# Editing a minibinder against a head decoration protein

The target is a head decoration protein from Pseudomonadota, possibly a single domain of it.

Target sequence: MTVLTQPPGMGDVLKYELNPNFTRESVTLLAGAAYPVGAVLGRITASGKYKLATSGGTDGAQTAAAVLLYAVDATAADASALVVTRGPAIVSKAALVFDATVDDPAKTVTKHGQLTALGIIPRDTA

Starting binder: QSYYSRLAKMSNSELKQALSQAREFLRRMKRRDDKDDDDRRFRKILKEFLKALKKVLKRRLKEAGDDKDSTKWYKELIKIIEKILKD

This is the structural model for those sequences.
Amino acid sequence: MTVLTQPPGMGDVLKYELNPNFTRESVTLLAGAAYPVGAVLGRITASGKYKLATSGGTDGAQTAAAVLLYAVDATAADASALVVTRGPAIVSKAALVFDATVDDPAKTVTKHGQLTALGIIPRDTA
Amino acid sequence: QSYYSRLAKMSNSELKQALSQAREFLRRMKRRDDKDDDDRRFRKILKEFLKALKKVLKRRLKEAGDDKDSTKWYKELIKIIEKILKD
């Protein structure tokens, strides 16, 4: 069988949101990376730009602040992105994508807790 | 705080729509198993949303002054929210 799998889409990560006018924002992603659907993002305090949320660091992005809804290629330049930055919302745990510094289960649980504090609930069987 | 700030920027029409959506979701949850930990957490988050919405509506009610149609509208929505939060 030669059927190709489709790439991840928004419906794979965002399972429920109360009201997209409330839950979503347009933000700027920091240049230097390609960001996949489901990327867990943090906000850099000094610039207000978003990047993959890190485990550790002090620039503000060490705290998860959003989940990316559509893939964005920011390798060459800053790029606009549509994100869920607050709940009430439910996301699939399996569809979340983390920075390389989030490299063990305890760090992942920390990021889930940070999203939960925004009202974005990561769920195993979304 | 964050919920209040975003809600404070939304129009009355958008606020009423969001209230309607929260009511509908909570109605659907009454028919689901309350043992689901994710449902319990999400219900709590919906109630936090409703508390922030009530705060915005109370502020707009105070700012409406003598406009009786606006005052009646805000009081009606606040009453709906208070009933939901009591349950």

Every structure and effect described here comes from computational prediction rather than measurement.

## Round 1: L7D and A18N

L7D in helix 1 and A18N in helix 2 give a large predicted loss. In the starting design, our first reference, L7 rests against target F22 and A18 against target N19. The variant cannot be placed reliably. Putting a carboxylate against an aromatic ring is a plausible cost, though the two edits are not separated.

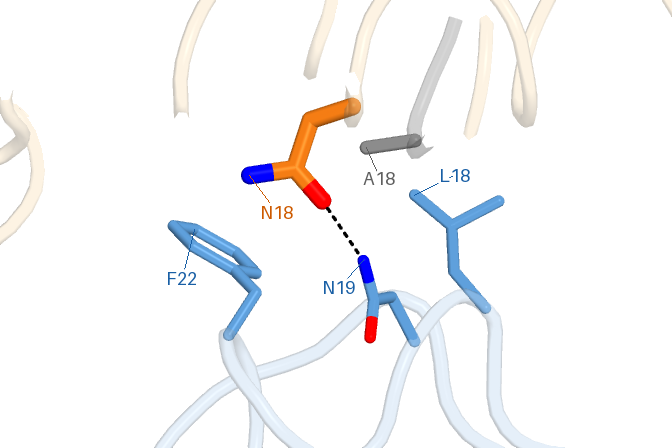
A18N beside target L18, N19 and F22, with the old side chain gray, the new one orange and target residues blue. Dashes in these pictures mark polar contacts in a single prediction; the discussion ignores those that don't recur across predictions.

## Round 2: Q21D and R41I

Q21D in helix 2 and R41I in helix 3 are expected to enhance affinity. D21 keeps the hydrogen bond to target N19 and adds contact with target L18. Where R41 only grazed the surface, I41 packs against target I121, a natural partner for a branched hydrocarbon. Either edit could be responsible, and both enter the reference.

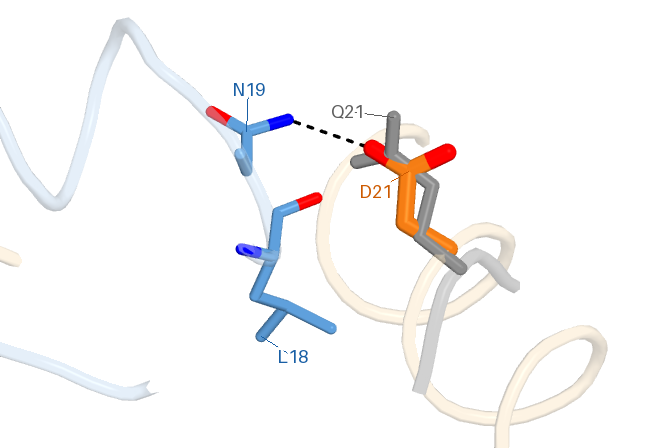
Q21D with target L18 and N19.

## Round 3: Y3F and F25L

The calculation strongly disfavors Y3F in helix 1 combined with F25L in helix 2. Y3 lay against target F22 and R86 and hydrogen-bonded to the backbone of target L118; F3, lacking the hydroxyl, sits on target G87, P88 and G119. Binder position 25 trades target Y16 for L18. The whole binder shifts, so the loss may reflect its new seating more than any single contact.

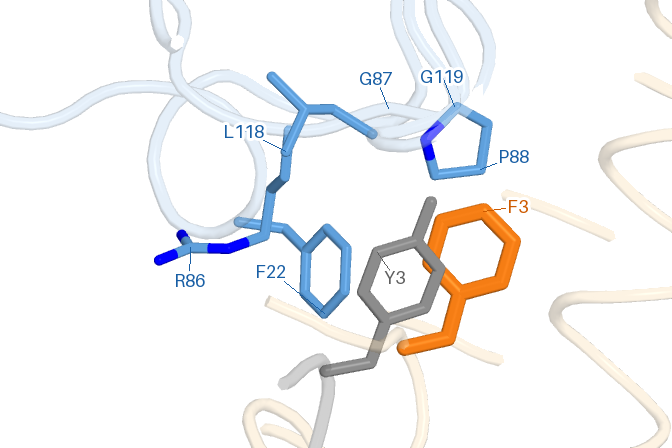
Y3F among target F22, R86, G87, P88, L118 and G119.

## Round 4: F42L and F49Y

F42L and F49Y, both in helix 3, are predicted to diminish binding sharply. F42 covers target Y16, P88, A89, I90 and I121, whereas the smaller leucine gives up Y16, A89 and I90 and picks up G119. Y49 retains target L18 and F22 but loses P88. Poorer coverage and a hydroxyl in a nonpolar patch could both contribute.

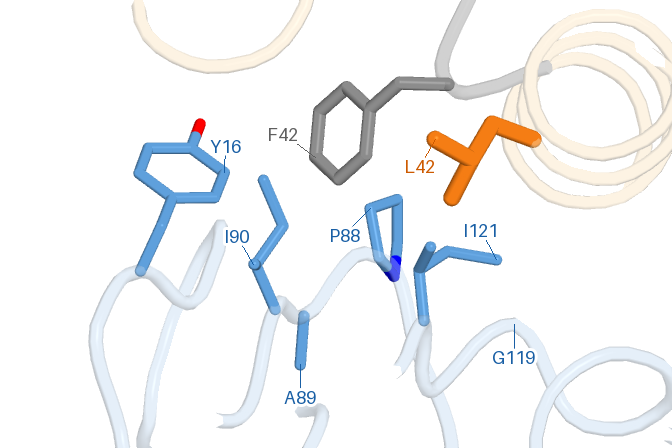
F42L with target Y16, P88, A89, I90, G119 and I121.

## Round 5: F42Y and F49Y

Pairing F42Y with F49Y also brings a large predicted loss. Y42 hydrogen-bonds to target R123 but leaves target Y16, P88 and A89, while Y49 keeps the partners of F49. The new polar bond apparently fails to compensate. Since this round and the previous one share F49Y, position 42 cannot take all the blame with any certainty.

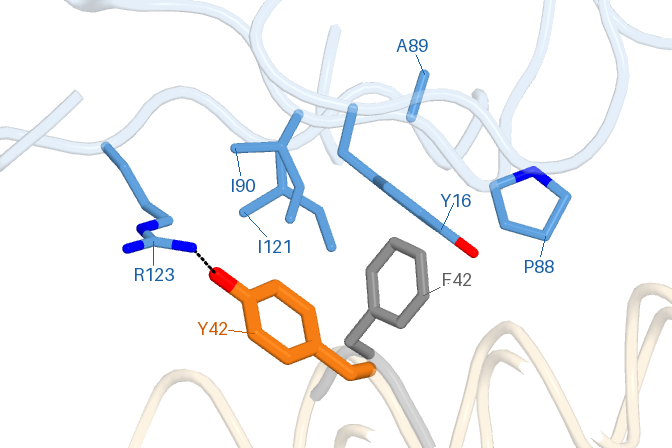
F42Y with target Y16, P88, A89, I90, I121 and R123.

## Round 6: R6I and L46R

R6I in helix 1 and L46R in helix 3 are expected to reduce affinity. I6 still meets target F22 and R86, but its side chain cannot make arginine's hydrogen bond to the backbone of target N21. R46 abandons leucine's contact with target L18 and finds no lasting replacement. Each edit thus removes an interaction that may matter.

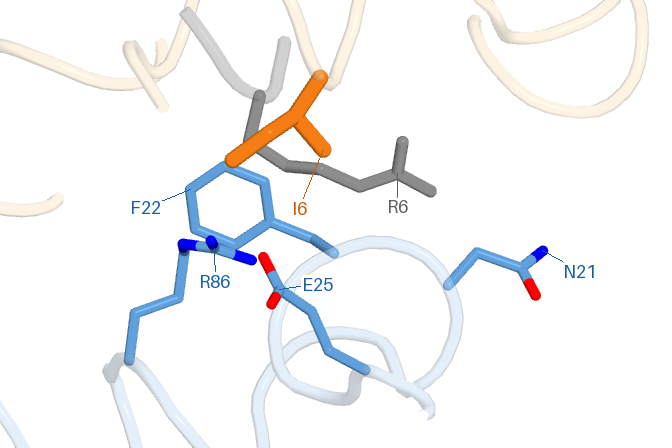
R6I near target N21, F22, E25 and R86.

## Round 7: D21L and F42Q

Together, D21L and F42Q are heavily disfavored by the calculation. No dependable bound arrangement emerges, so we can only reason from the reference. Leucine cannot reproduce the side-chain hydrogen bond from D21 to target N19, and glutamine brings a polar amide to the largely hydrophobic surface under binder F42.

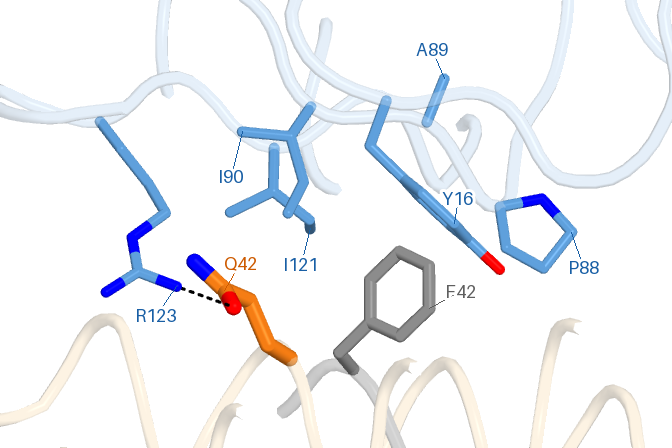
F42Q with target Y16, P88, A89, I90, I121 and R123.

## Round 8: Y3F and R6K

Y3F and R6K yield a predicted gain. F3 lies against target F22, R86 and G87. K6 preserves arginine's contacts, including the bond to the target N21 backbone, and adds a salt bridge to target E25, which may offset its proximity to the positive target R86. The tyrosine hydroxyl is evidently dispensable in this setting. Both edits are carried forward.

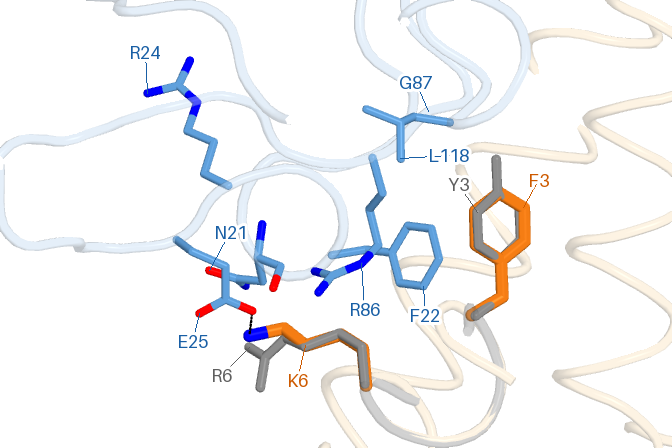
R6K and Y3F amid target N21, F22, R24, E25, R86, G87 and L118.

## Round 9: M10L and E14S

Predicted binding diminishes greatly with M10L, in the loop after helix 1, and E14S, in helix 2. M10 reaches target N21 and F22, while E14 only brushes N21. Neither replacement holds a contact. Methionine's more substantial role makes the shorter, branched leucine the likelier culprit, although this is an inference.

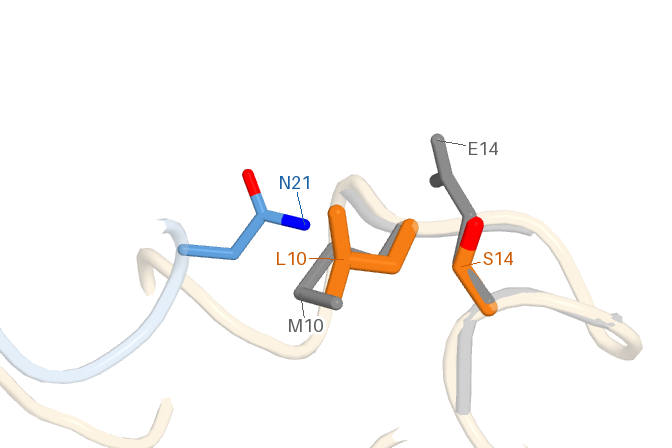
M10L and E14S near target N21, with the old binder superposed on the new pose.

## Round 10: F3I, A18Y and A22F

F3I, A18Y and A22F are expected to reduce affinity severely. The binder no longer has a convincing placement. In the reference, its two helix 2 alanines face target N19 and L18, where there may be no room for aromatic rings. F3I also removes the flat ring lying against target F22, R86 and G87.

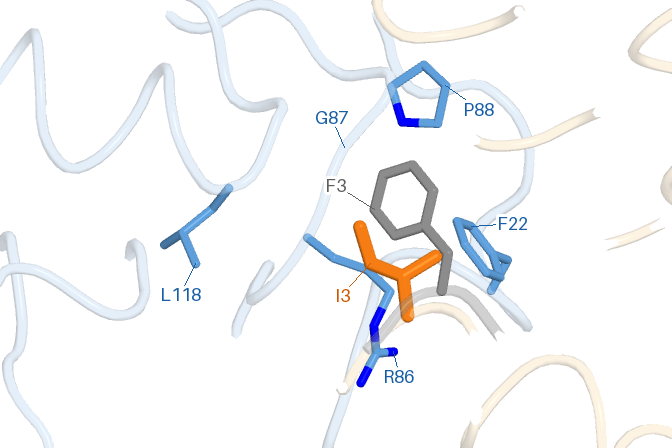
F3I with target F22, R86, G87, P88 and L118, the variant superposed on the earlier design's pose.

## Round 11: E14D and L46A

E14D with L46A is disfavored by the calculation. D14 skims target N21 much as glutamate did. A46, however, loses leucine's packing with target L18 and only just reaches target P88. Taken with round 6, this suggests that position 46 needs a nonpolar side chain of some length.

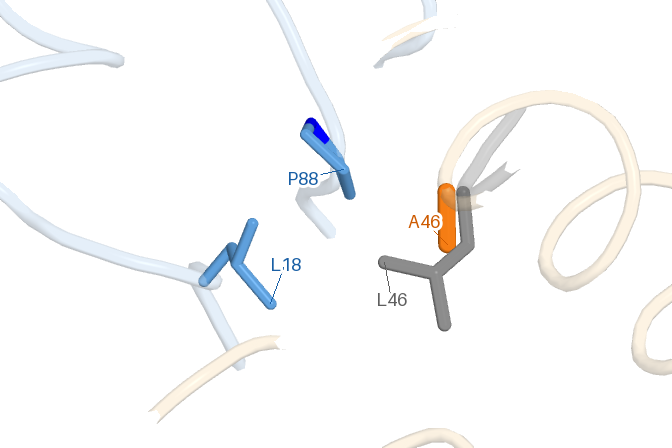
L46A beside target L18 and P88.

## Round 12: K6R and R32Q

A large predicted loss follows the reversion K6R and the loop edit R32Q. Q32 removes a positive charge near target R123, which looks helpful on paper. But the binder shifts, and R6 retains only target R86, losing lysine's contacts with target N21, F22 and E25. Round 3 also combined binder F3 with R6 and also shifted, so that pairing may be unfavorable, though each case includes another edit.

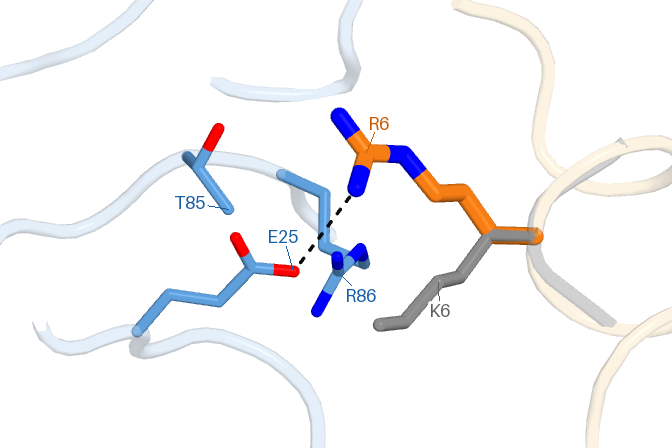
K6R near target E25, T85 and R86, with the old binder superposed on the new pose.

## Round 13: F3S and M10Q

F3S and M10Q are predicted to diminish binding substantially. S3 has only a glancing contact with target L118, and Q10 has no persistent partner. Both original side chains leaned on target F22, so the polar replacements probably strip away part of that ring's hydrophobic cover.

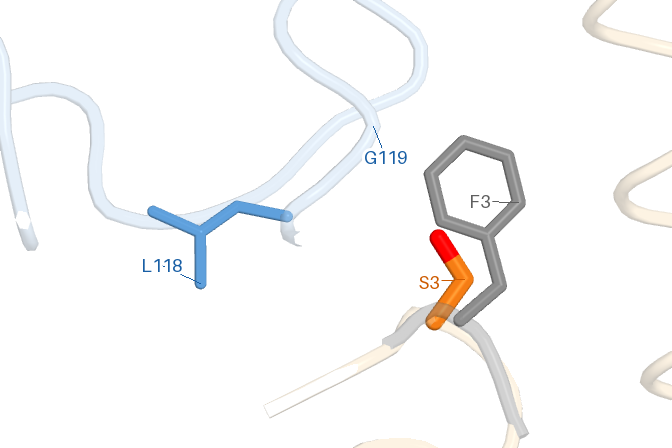
F3S near target L118 and G119, with the old binder superposed on the new pose.

## Round 14: F42M, E48R and G65K

The calculation favors F42M, E48R and G65K together. Flexible, nonpolar M42 keeps all of phenylalanine's target partners, as neither leucine nor tyrosine did. Farther along helix 3, R48 hydrogen-bonds to the backbone of target A117, where E48 had no stable contact. Loop position 65 stays off the interface. The new bond is an attractive explanation but is not isolated, and all three edits join the reference.

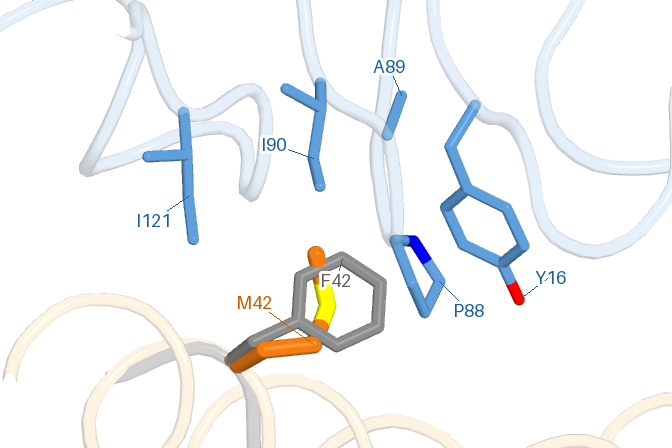
F42M against target Y16, P88, A89, I90 and I121.

## Round 15: S2I and I41L

S2I, near the binder's N terminus, and I41L leave predicted affinity essentially unchanged. S2 scarcely reached target R86, whereas I2 rests on target L118. L41 keeps target I121 and adds T116. The extra contacts bring no evident benefit, and the reference stands.

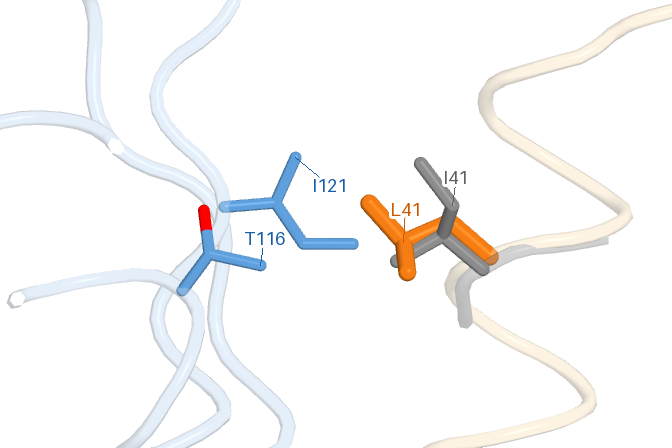
I41L beside target T116 and I121.

## Round 16: S2I and M29L

The calculation is indifferent to S2I paired with M29L in helix 2. I2 again meets target L118, and position 29 makes no sustained contact before or after. Elsewhere, binder M42 loses target Y16 and binder L46 loses target L18, perhaps cancelling any benefit. Neither edit is kept.

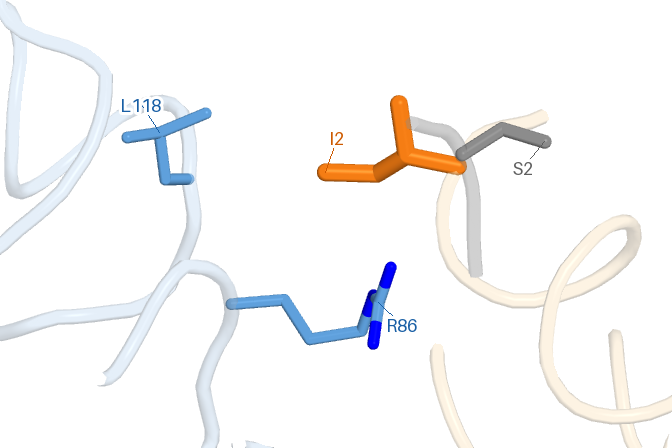
S2I with target R86 and L118.

## The resulting design

The best design is the round 14 reference, which carries Y3F, R6K, Q21D, R41I, F42M, E48R and G65K. It shows a large predicted gain over the start, and its interface is modelled with confidence.

Final binder: QSFYSKLAKMSNSELKQALSDAREFLRRMKRRDDKDDDDRIMRKILKRFLKALKKVLKRRLKEAKDDKDSTKWYKELIKIIEKILKD

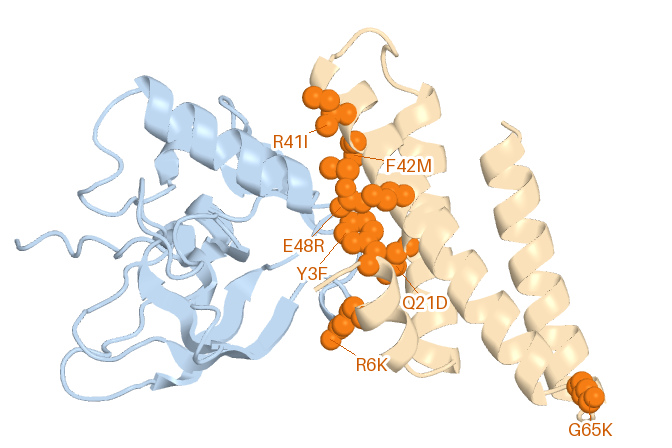
The final complex, with the target pale blue, the binder pale orange and side chains that differ from the start as orange spheres.

## What this target wants

The predictions favor a broad nonpolar face on binder helix 3. Methionine or phenylalanine at 42 spans target Y16, P88, A89, I90 and I121. Isoleucine or leucine at 41 joins I45 against target I121, while L46 and F49 cover target L18. Binder F3, L7, M10 and F49 gather around target F22, and binder F25 meets target Y16.

Around this core, the favored polar side chains have specific partners: K6 pairs with target E25, D21 bonds to target N19, and R48 reaches the target A117 backbone.

The calculations argue against polar or truncated replacements in the hydrophobic patches, bulky rings at binder positions 18 and 22, and assuming that swaps such as M10L, F25L or F49Y are harmless. Because the edits always came in combination, these single-position preferences remain inferences.